# Mutating a nanobody against ATP synthase subunit delta

The target was ATP synthase subunit delta from Myxococcota, possibly one domain of it.

Target sequence: MINGSLAKRYARALMSLAPNAATRDRYLATLGDFTTACKTHDDADPSGESDLINVLDAGHHTLANRRAILHAVLRKVGADPNMVKFFDLVLERGRISGTEQIFLHYRDLADEAAGRIRATVKTASALDPSSTTRIKGALEQATGKTVLLETKVDPELIGGLVAHVGSYTLDRSVRTSLDKLRSSLRS

Starting nanobody, numbered sequentially rather than by an antibody scheme: EVQLVESGGGLVQPGGSLRLSCAASGFDLGFGYMSWVRQAPGKGLEWIGRIRSNDEKIYNPSLESLVTISRDNSKNTLYLQMNSLRAEDTATYYCARTASYYTGDDPFAYYWGQGTTVTVSS

Backbone model:
């Protein structure tokens, strides 16, 4: 596993290659789809040795063979030439196993640039669409950002709602925002 | 270059059925997530459903009895079968390539088609 500092550096480099918002979001999709492809290959092999990411990282395959496999996958996910060059660099530097961490950091950068923020809301019972819309609106008003809202049911909650806002785990600022949100939703 | 082109829209009577197609190019439809999304006149976007690379399908619960998503990987084409159509199903229907990590109410799509219009009227 590469550490978060290195993965963040690769994510920033890719971000700098995007000339506009549409291309930035296309790179995000390519990273996401590649990450998903790497995770879905183990159905036939529970050991994981045939998983795409392990094949690409394996030392007993030549770099040329691993690059050919990489390019075949990138073609299937619709990667543009800059994304192919980026993945080539990642593979050549021995960092292909860190692609998911690169994706998560890149997603954070892309969301920040777009004024998007992620939120997960847990409630004791399923929310109806009007409640979901009100929660999304309250979060958008509280953060000043477009909110990508995911809702989950946790039957063990006793009343109210629990929200996580942002892509990182909690700190003091997230707790303060949650307190404000609970106040704004008591209508 | 990724392209999505919807077709099959038109005028249909209430109770009727319609099959929409989405021709994809520039990527293999069997990789990643594809969604159908609609927008009724003057309304926001409404997610219809999603299909994954392993053929797992997830539908908006309010539409689940009315719609079926399928694909033909040999033609690189996504389909939406709609049955028992009602006037409220009048909308522009879009296919979209959506992020595998979104499970929320709003579709987050990286590529959109131009849409095909379905009108349900007697």
């Amino acid at each position: 596993m590469i550490n978060g500092s290195l993965a963040k550096r690769y994510a920033r480099a890719l971000m700098s290659l995007a000339p506009n918002a549409a291309t930035r979001d296309r790179y995000l999709a390519t990273l996401g789809d590649f990450t998903t492809a790497c995770k879905t290959h183990d159905d036939a092999d529970p050991s994981g040795e045939s998983d795409l990411i392990n094949v690409l990282d394996a030392g007993h395959h030549t770099l040329a063979n691993r690059r050919a496999i990489l390019h075949a996958v990138l073609r299937k996910v619709g990667a543009d030439p800059n994304m192919v060059k980026f993945f080539d660099l990642v593979l050549e530097r021995g960092r292909i196993s860190g692609t998911e961490q690169i994706f998560l950091h890149y997603r954070d950068l892309a969301d920040e640039a777009a004024g998007r923020i992620r939120a997960t809301v847990k409630t004791a019972s399923a929310l109806d669409p009007s409640s979901t819309t009100r929660i999304k609106g309250a979060l958008e008003q509280a953060t000043g950002k477009t909110v990508l809202l995911e809702t989950k049911v946790d039957p063990e909650l006793i009343g109210g709602l629990v929200a996580h806002v942002g892509s990182y785990t909690l700190d003091r600022s997230v707790r303060t925002s949650l307190d404000k949100l609970r106040s704004s939703l008591r209508s | 270059e990724v392209q999505l082109v919807e077709s099959g829209g038109g005028l249909v009577q209430p109770g009727g059925s319609l099959r929409l197609s989405c021709a994809a190019s520039g990527f293999d439809l069997g990789f990643g997530y594809m969604s159908w999304v609609r927008q009724a006149p003057g309304k926001g976007l409404e997610w219809i459903g999603r299909i994954r690379s392993n053929d797992e399908k997830i539908y908006n619960p309010s539409l689940e009895s009315l719609v079926t998503i399928s694909r033909d990987n040999s033609k690189n084409t996504l389909y939406l079968q709609m049955n028992s159509l009602r006037a409220e199903d009048t909308a522009t229907y879009y296919c979209a390539r959506t992020a595998s990590y979104y499970t929320g109410d709003d579709p987050f799509a990286y590529y959109w088609g131009q849409g095909t219009t379905v009108t349900v009227s007697s």

All structures and outcomes here are computed predictions, and none was tested experimentally.

## Trial 1: D105→P

D105→P versus the starting design: better predicted binding. In the binder's CDR3, aspartate had rested against target T132, whereas proline only grazed T132 and L149. Binder Y102 gained a hydrogen bond to the backbone of target L149, and binder Y110 traded packing against target D25 for a hydrogen bond to D33. Proline restricts the backbone, so it may have helped by shaping the loop. This variant became the reference, the best design so far and the base for further mutations.

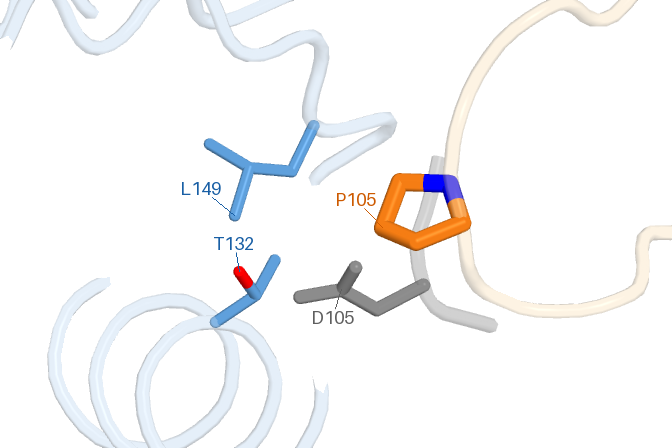
D105→P beside target T132 and L149, with the old side chain gray, the new one orange and target residues blue. Dashes in these pictures mark polar contacts in a single prediction; the text goes by what most predictions agree on, which may be fewer bonds.

## Trial 2: F31→E

Predicted binding with F31→E worsened sharply. The CDR1 phenylalanine had lain against target helix residues A37 and K76, and with glutamate the binder could not be placed reliably. A charged group was probably a poor substitute for a ring covering nonpolar surface. F31 stayed.

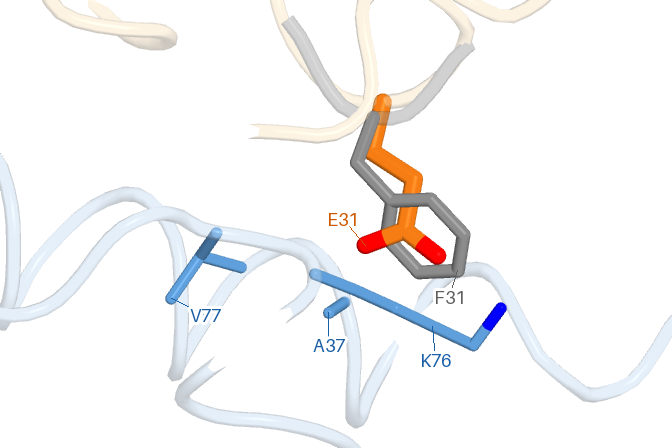
F31→E overlaid on the earlier design's pose, with target A37, K76 and V77.

## Trial 3: G32→V

Evaluated next, G32→V was predicted to bind more strongly than the reference. This CDR1 glycine had made no lasting contact, while valine settled against target D33, plausibly filling a small gap. Binder Y101 also gained packing against target R107, although binder Y110 lost its contact with target R26 and its hydrogen bond to D33. V32 was carried forward.

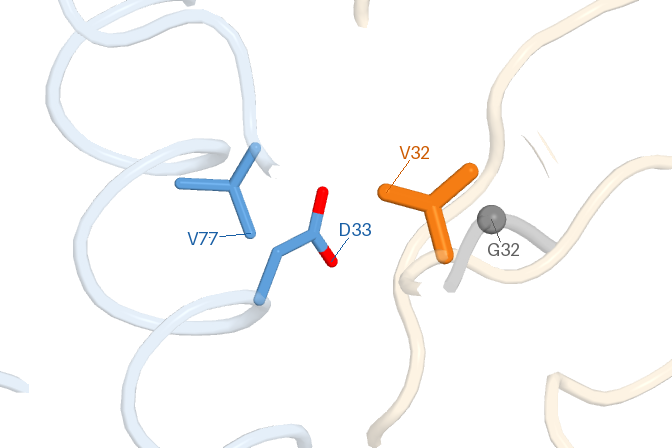
G32→V with target D33 and V77.

## Trial 4: V32→W

As for V32→W, modelled binding suffered badly. Valine had fitted against target D33, but tryptophan left no trustworthy binding geometry. Together with the glycine result, this suggested room for a small side chain but not a bulky indole. The reference kept V32.

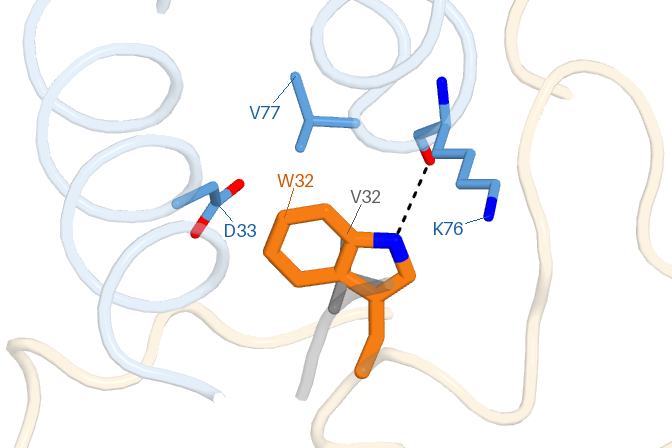
V32→W with target D33, K76 and V77.

## Trial 5: G26→R + Y102→K + G104→P + Y110→N

The G26→R + Y102→K + G104→P + Y110→N variant lost much of its predicted affinity. In CDR3, Y102 had covered target L148, and Y110 target D25 and A29. Binder G26 had only brushed target R75 and G78, and binder G104 target E150. No reliable complex emerged. Lost aromatic packing was a plausible cause, but no single mutation could be blamed, and all were dropped.

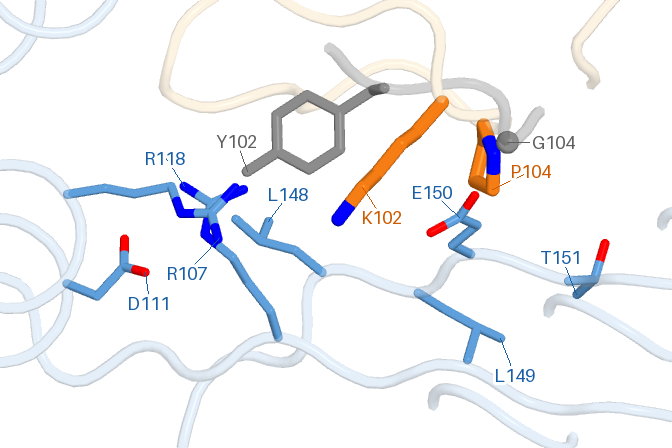
Y102→K + G104→P with target R107, D111, R118 and L148 through T151.

## Trial 6: D106→L + F108→Y

D106→L + F108→Y left the binder about as potent as the reference in the prediction. In CDR3, leucine leaned on target K136, which aspartate had only skimmed. Tyrosine kept the ring's contact with target R116 and added hydrogen bonds to D25 and R116, but no longer lay against L148. Binder Y102 gained a hydrogen bond to target D111, while binder S100 lost its bond to the backbone of target G32. Gains and losses may have cancelled, and neither mutation was kept.

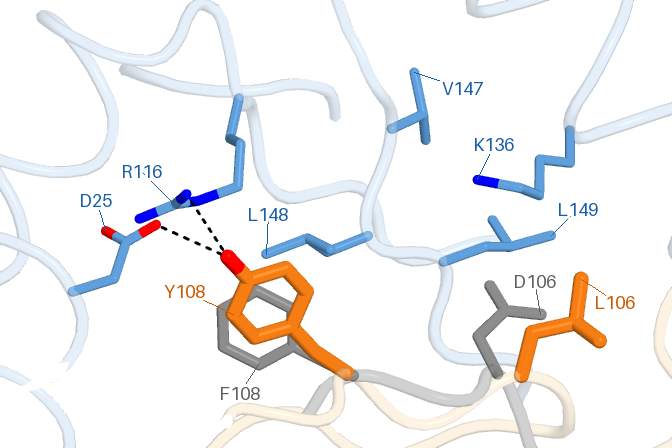
D106→L + F108→Y with target D25, R116, K136 and V147 through L149.

## Trial 7: D28→W

D28→W versus the reference: roughly equivalent predicted binding. This CDR1 position kept its packing and backbone hydrogen bond with target K76 but lost the salt bridge. Binder F31 gained contact with target V77, and binder Y33 lost contact with target T36. The salt bridge seemed dispensable, or else new packing compensated. D28 remained.

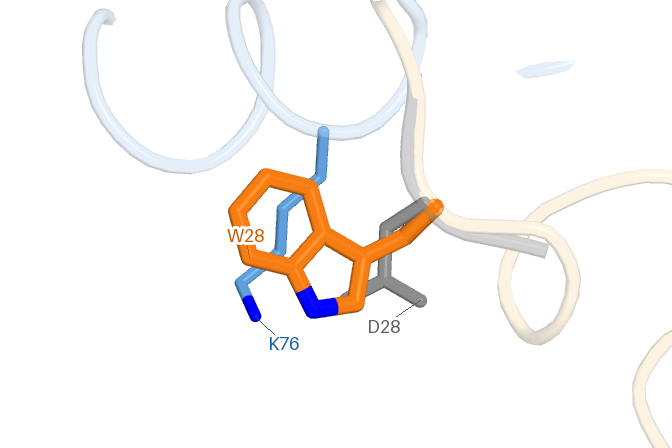
D28→W with target K76.

## Trial 8: R97→I + D106→Y

Computed binding with R97→I + D106→Y worsened greatly. R97, at the start of CDR3, had formed a salt bridge with target D33 and a hydrogen bond to the backbone of V77. Binder D106 had made only glancing contacts. The variant had no dependable placement. Isoleucine's side chain cannot replace those polar interactions, making it the likelier culprit, though it was not tested alone. The pair was discarded.

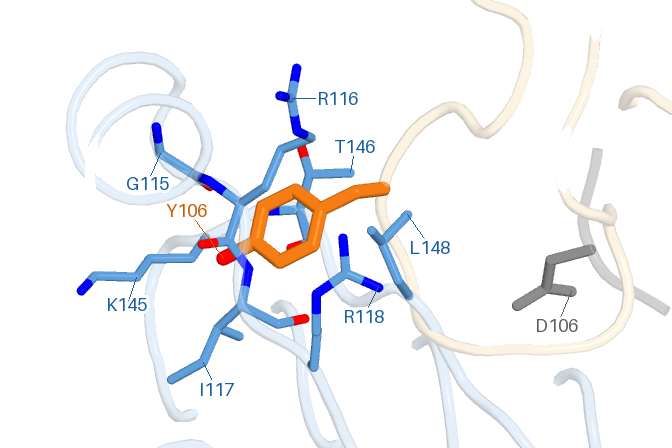
D106→Y overlaid on the earlier design's pose, with target G115 through R118, K145, T146 and L148.

## Trial 9: G104→H

The G104→H variant lost predicted affinity. The CDR3 glycine had grazed target E150, and histidine merely grazed L149 and E150, so the contacts did not explain the drop. The loop may have needed glycine's backbone freedom. G104 was retained.

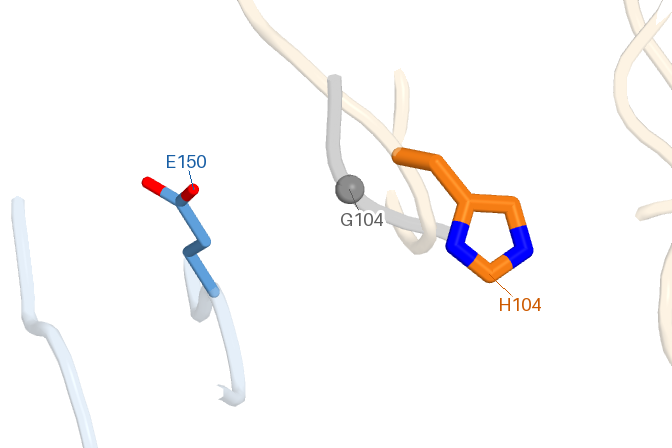
G104→H with target E150.

## Trial 10: S100→N + Y102→R

S100→N + Y102→R was predicted to make the binder far less potent than the reference. In CDR3, S100 had nestled against target T36, hydrogen bonding to it and to the G32 backbone, but asparagine held no consistent contact. Arginine gave up tyrosine's packing against target L148 and scarcely reached E150. Between them, binder Y101 lost its hold on target F103 and R107, suggesting that the whole segment had been unseated. Either mutation could have been responsible, and neither was adopted.

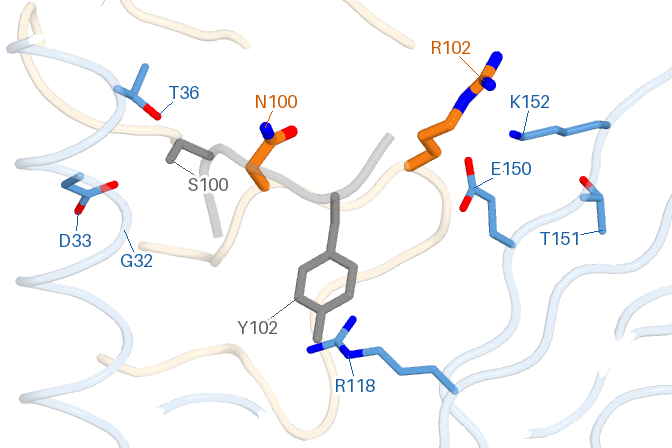
S100→N + Y102→R with target G32, D33, T36, R118 and E150 through K152.

## Trial 11: D55→G + D106→E

D55→G + D106→E versus the reference: better predicted binding. Position 55 in CDR2 made no stable contact before or after. In CDR3, D106 had skimmed target K136, V147 and L149, while glutamate skimmed only K136. Binder Y33 also lost contact with target T36. These changes did not account for the gain or show which mutation mattered. Both entered the reference.

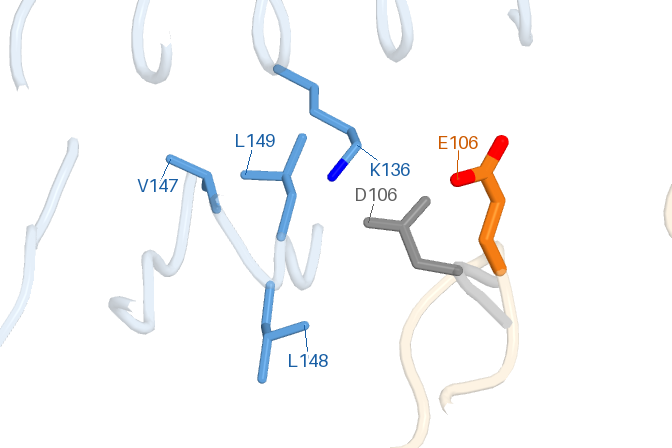
D106→E with target K136, V147, L148 and L149.

## Trial 12: S53→N

Modelled binding with S53→N held about level. The CDR2 serine had lacked a regular partner, whereas the longer asparagine hydrogen bonded to T40 in a target loop. Such a bond may do little more than replace one with water. The reference was unchanged.

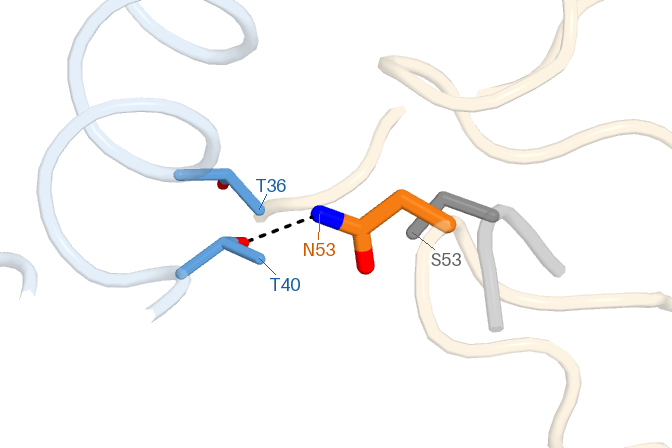
S53→N with target T36 and T40.

## Trial 13: G26→Q + Y110→R

On evaluation, G26→Q + Y110→R was predicted to bind far more weakly than the reference. In CDR1, glutamine only brushed target R75 and G78, as glycine had. In CDR3, arginine kept tyrosine's contacts with target D25 and A29, lost L28, and brought positive charge close to target R116. Binder Y33 regained contact with target T36. Repulsion and poorer nonpolar packing at position 110 were the likelier explanation, although the mutations were not separated. Both were dropped.

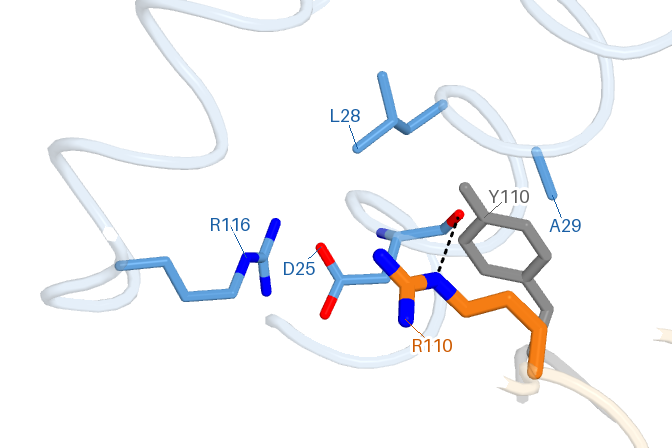
Y110→R with target D25, L28, A29 and R116.

## Trial 14: S53→N + N54→D + K57→I + I58→T

In the case of S53→N + N54→D + K57→I + I58→T, predicted binding improved. Binder N53 again hydrogen bonded to target T40, while the other mutated CDR2 positions had no persistent target contact before or after. Since S53→N alone had been about neutral, the gain apparently needed at least one of the others, perhaps through loop shape or charge. All four were carried forward.

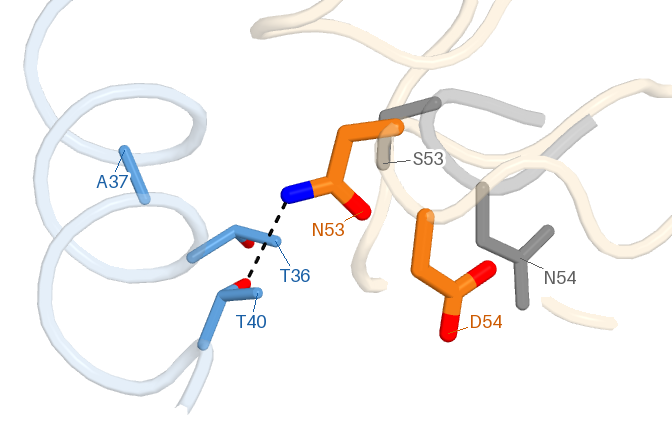
S53→N + N54→D with target T36, A37 and T40.

## Trial 15: R52→K

The R52→K variant kept about the same predicted affinity. Neither residue engaged the target steadily from this CDR2 position, although binder F108 gained packing against target L148. Swapping one positive side chain for another presumably disturbed little. R52 stayed.

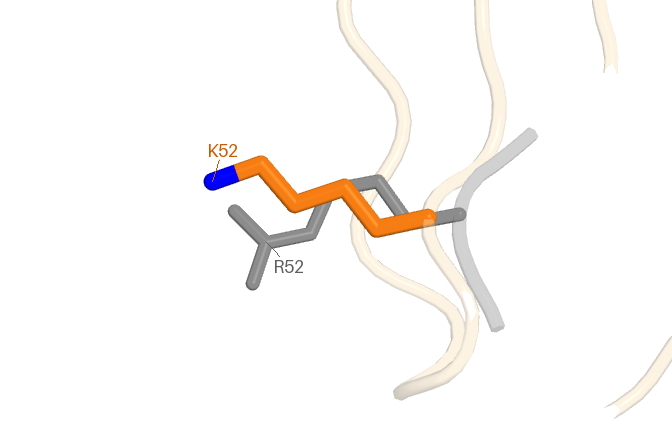
R52→K, with no target residue near enough to draw.

## The final design

The best design came from trial 14 and carried G32→V + S53→N + N54→D + D55→G + K57→I + I58→T + D105→P + D106→E. It was predicted to bind far better than the start, with a confidently modelled interface.

Final sequence: EVQLVESGGGLVQPGGSLRLSCAASGFDLGFVYMSWVRQAPGKGLEWIGRIRNDGEITYNPSLESLVTISRDNSKNTLYLQMNSLRAEDTATYYCARTASYYTGPEPFAYYWGQGTTVTVSS

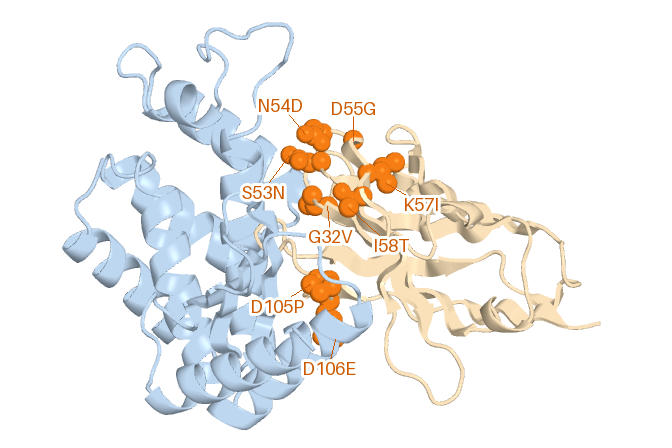
The final complex, with the target pale blue, the binder pale orange and side chains that differ from the start as orange spheres.

## What this target wants from a binder

The predictions favored an interface carried by CDR3 and CDR1. In CDR3, aromatic side chains supplied the packing: Y101 against target L28, F103 and R107, Y102 against target L148, F108 against target R116, Y110 against target L28 and A29, and Y111 against target R26. Positive R97 paired with target D33, and small, polar S100 with target T36. Glycine at binder position 104 and proline at 105 were favored, possibly for loop shape.

In CDR1, the predictions favored a ring at 31 against target K76 and a compact hydrophobic residue at 32 against target D33. Position 28 kept its backbone hydrogen bond as either aspartate or tryptophan. CDR2 tolerated change and offered room for gains despite little direct contact.

Single mutations argued against an acid at binder position 31, great bulk at 32 and histidine at 104. Combined mutations argued, less conclusively, against removing R97, enlarging S100, or putting positive charge at 102 or 110.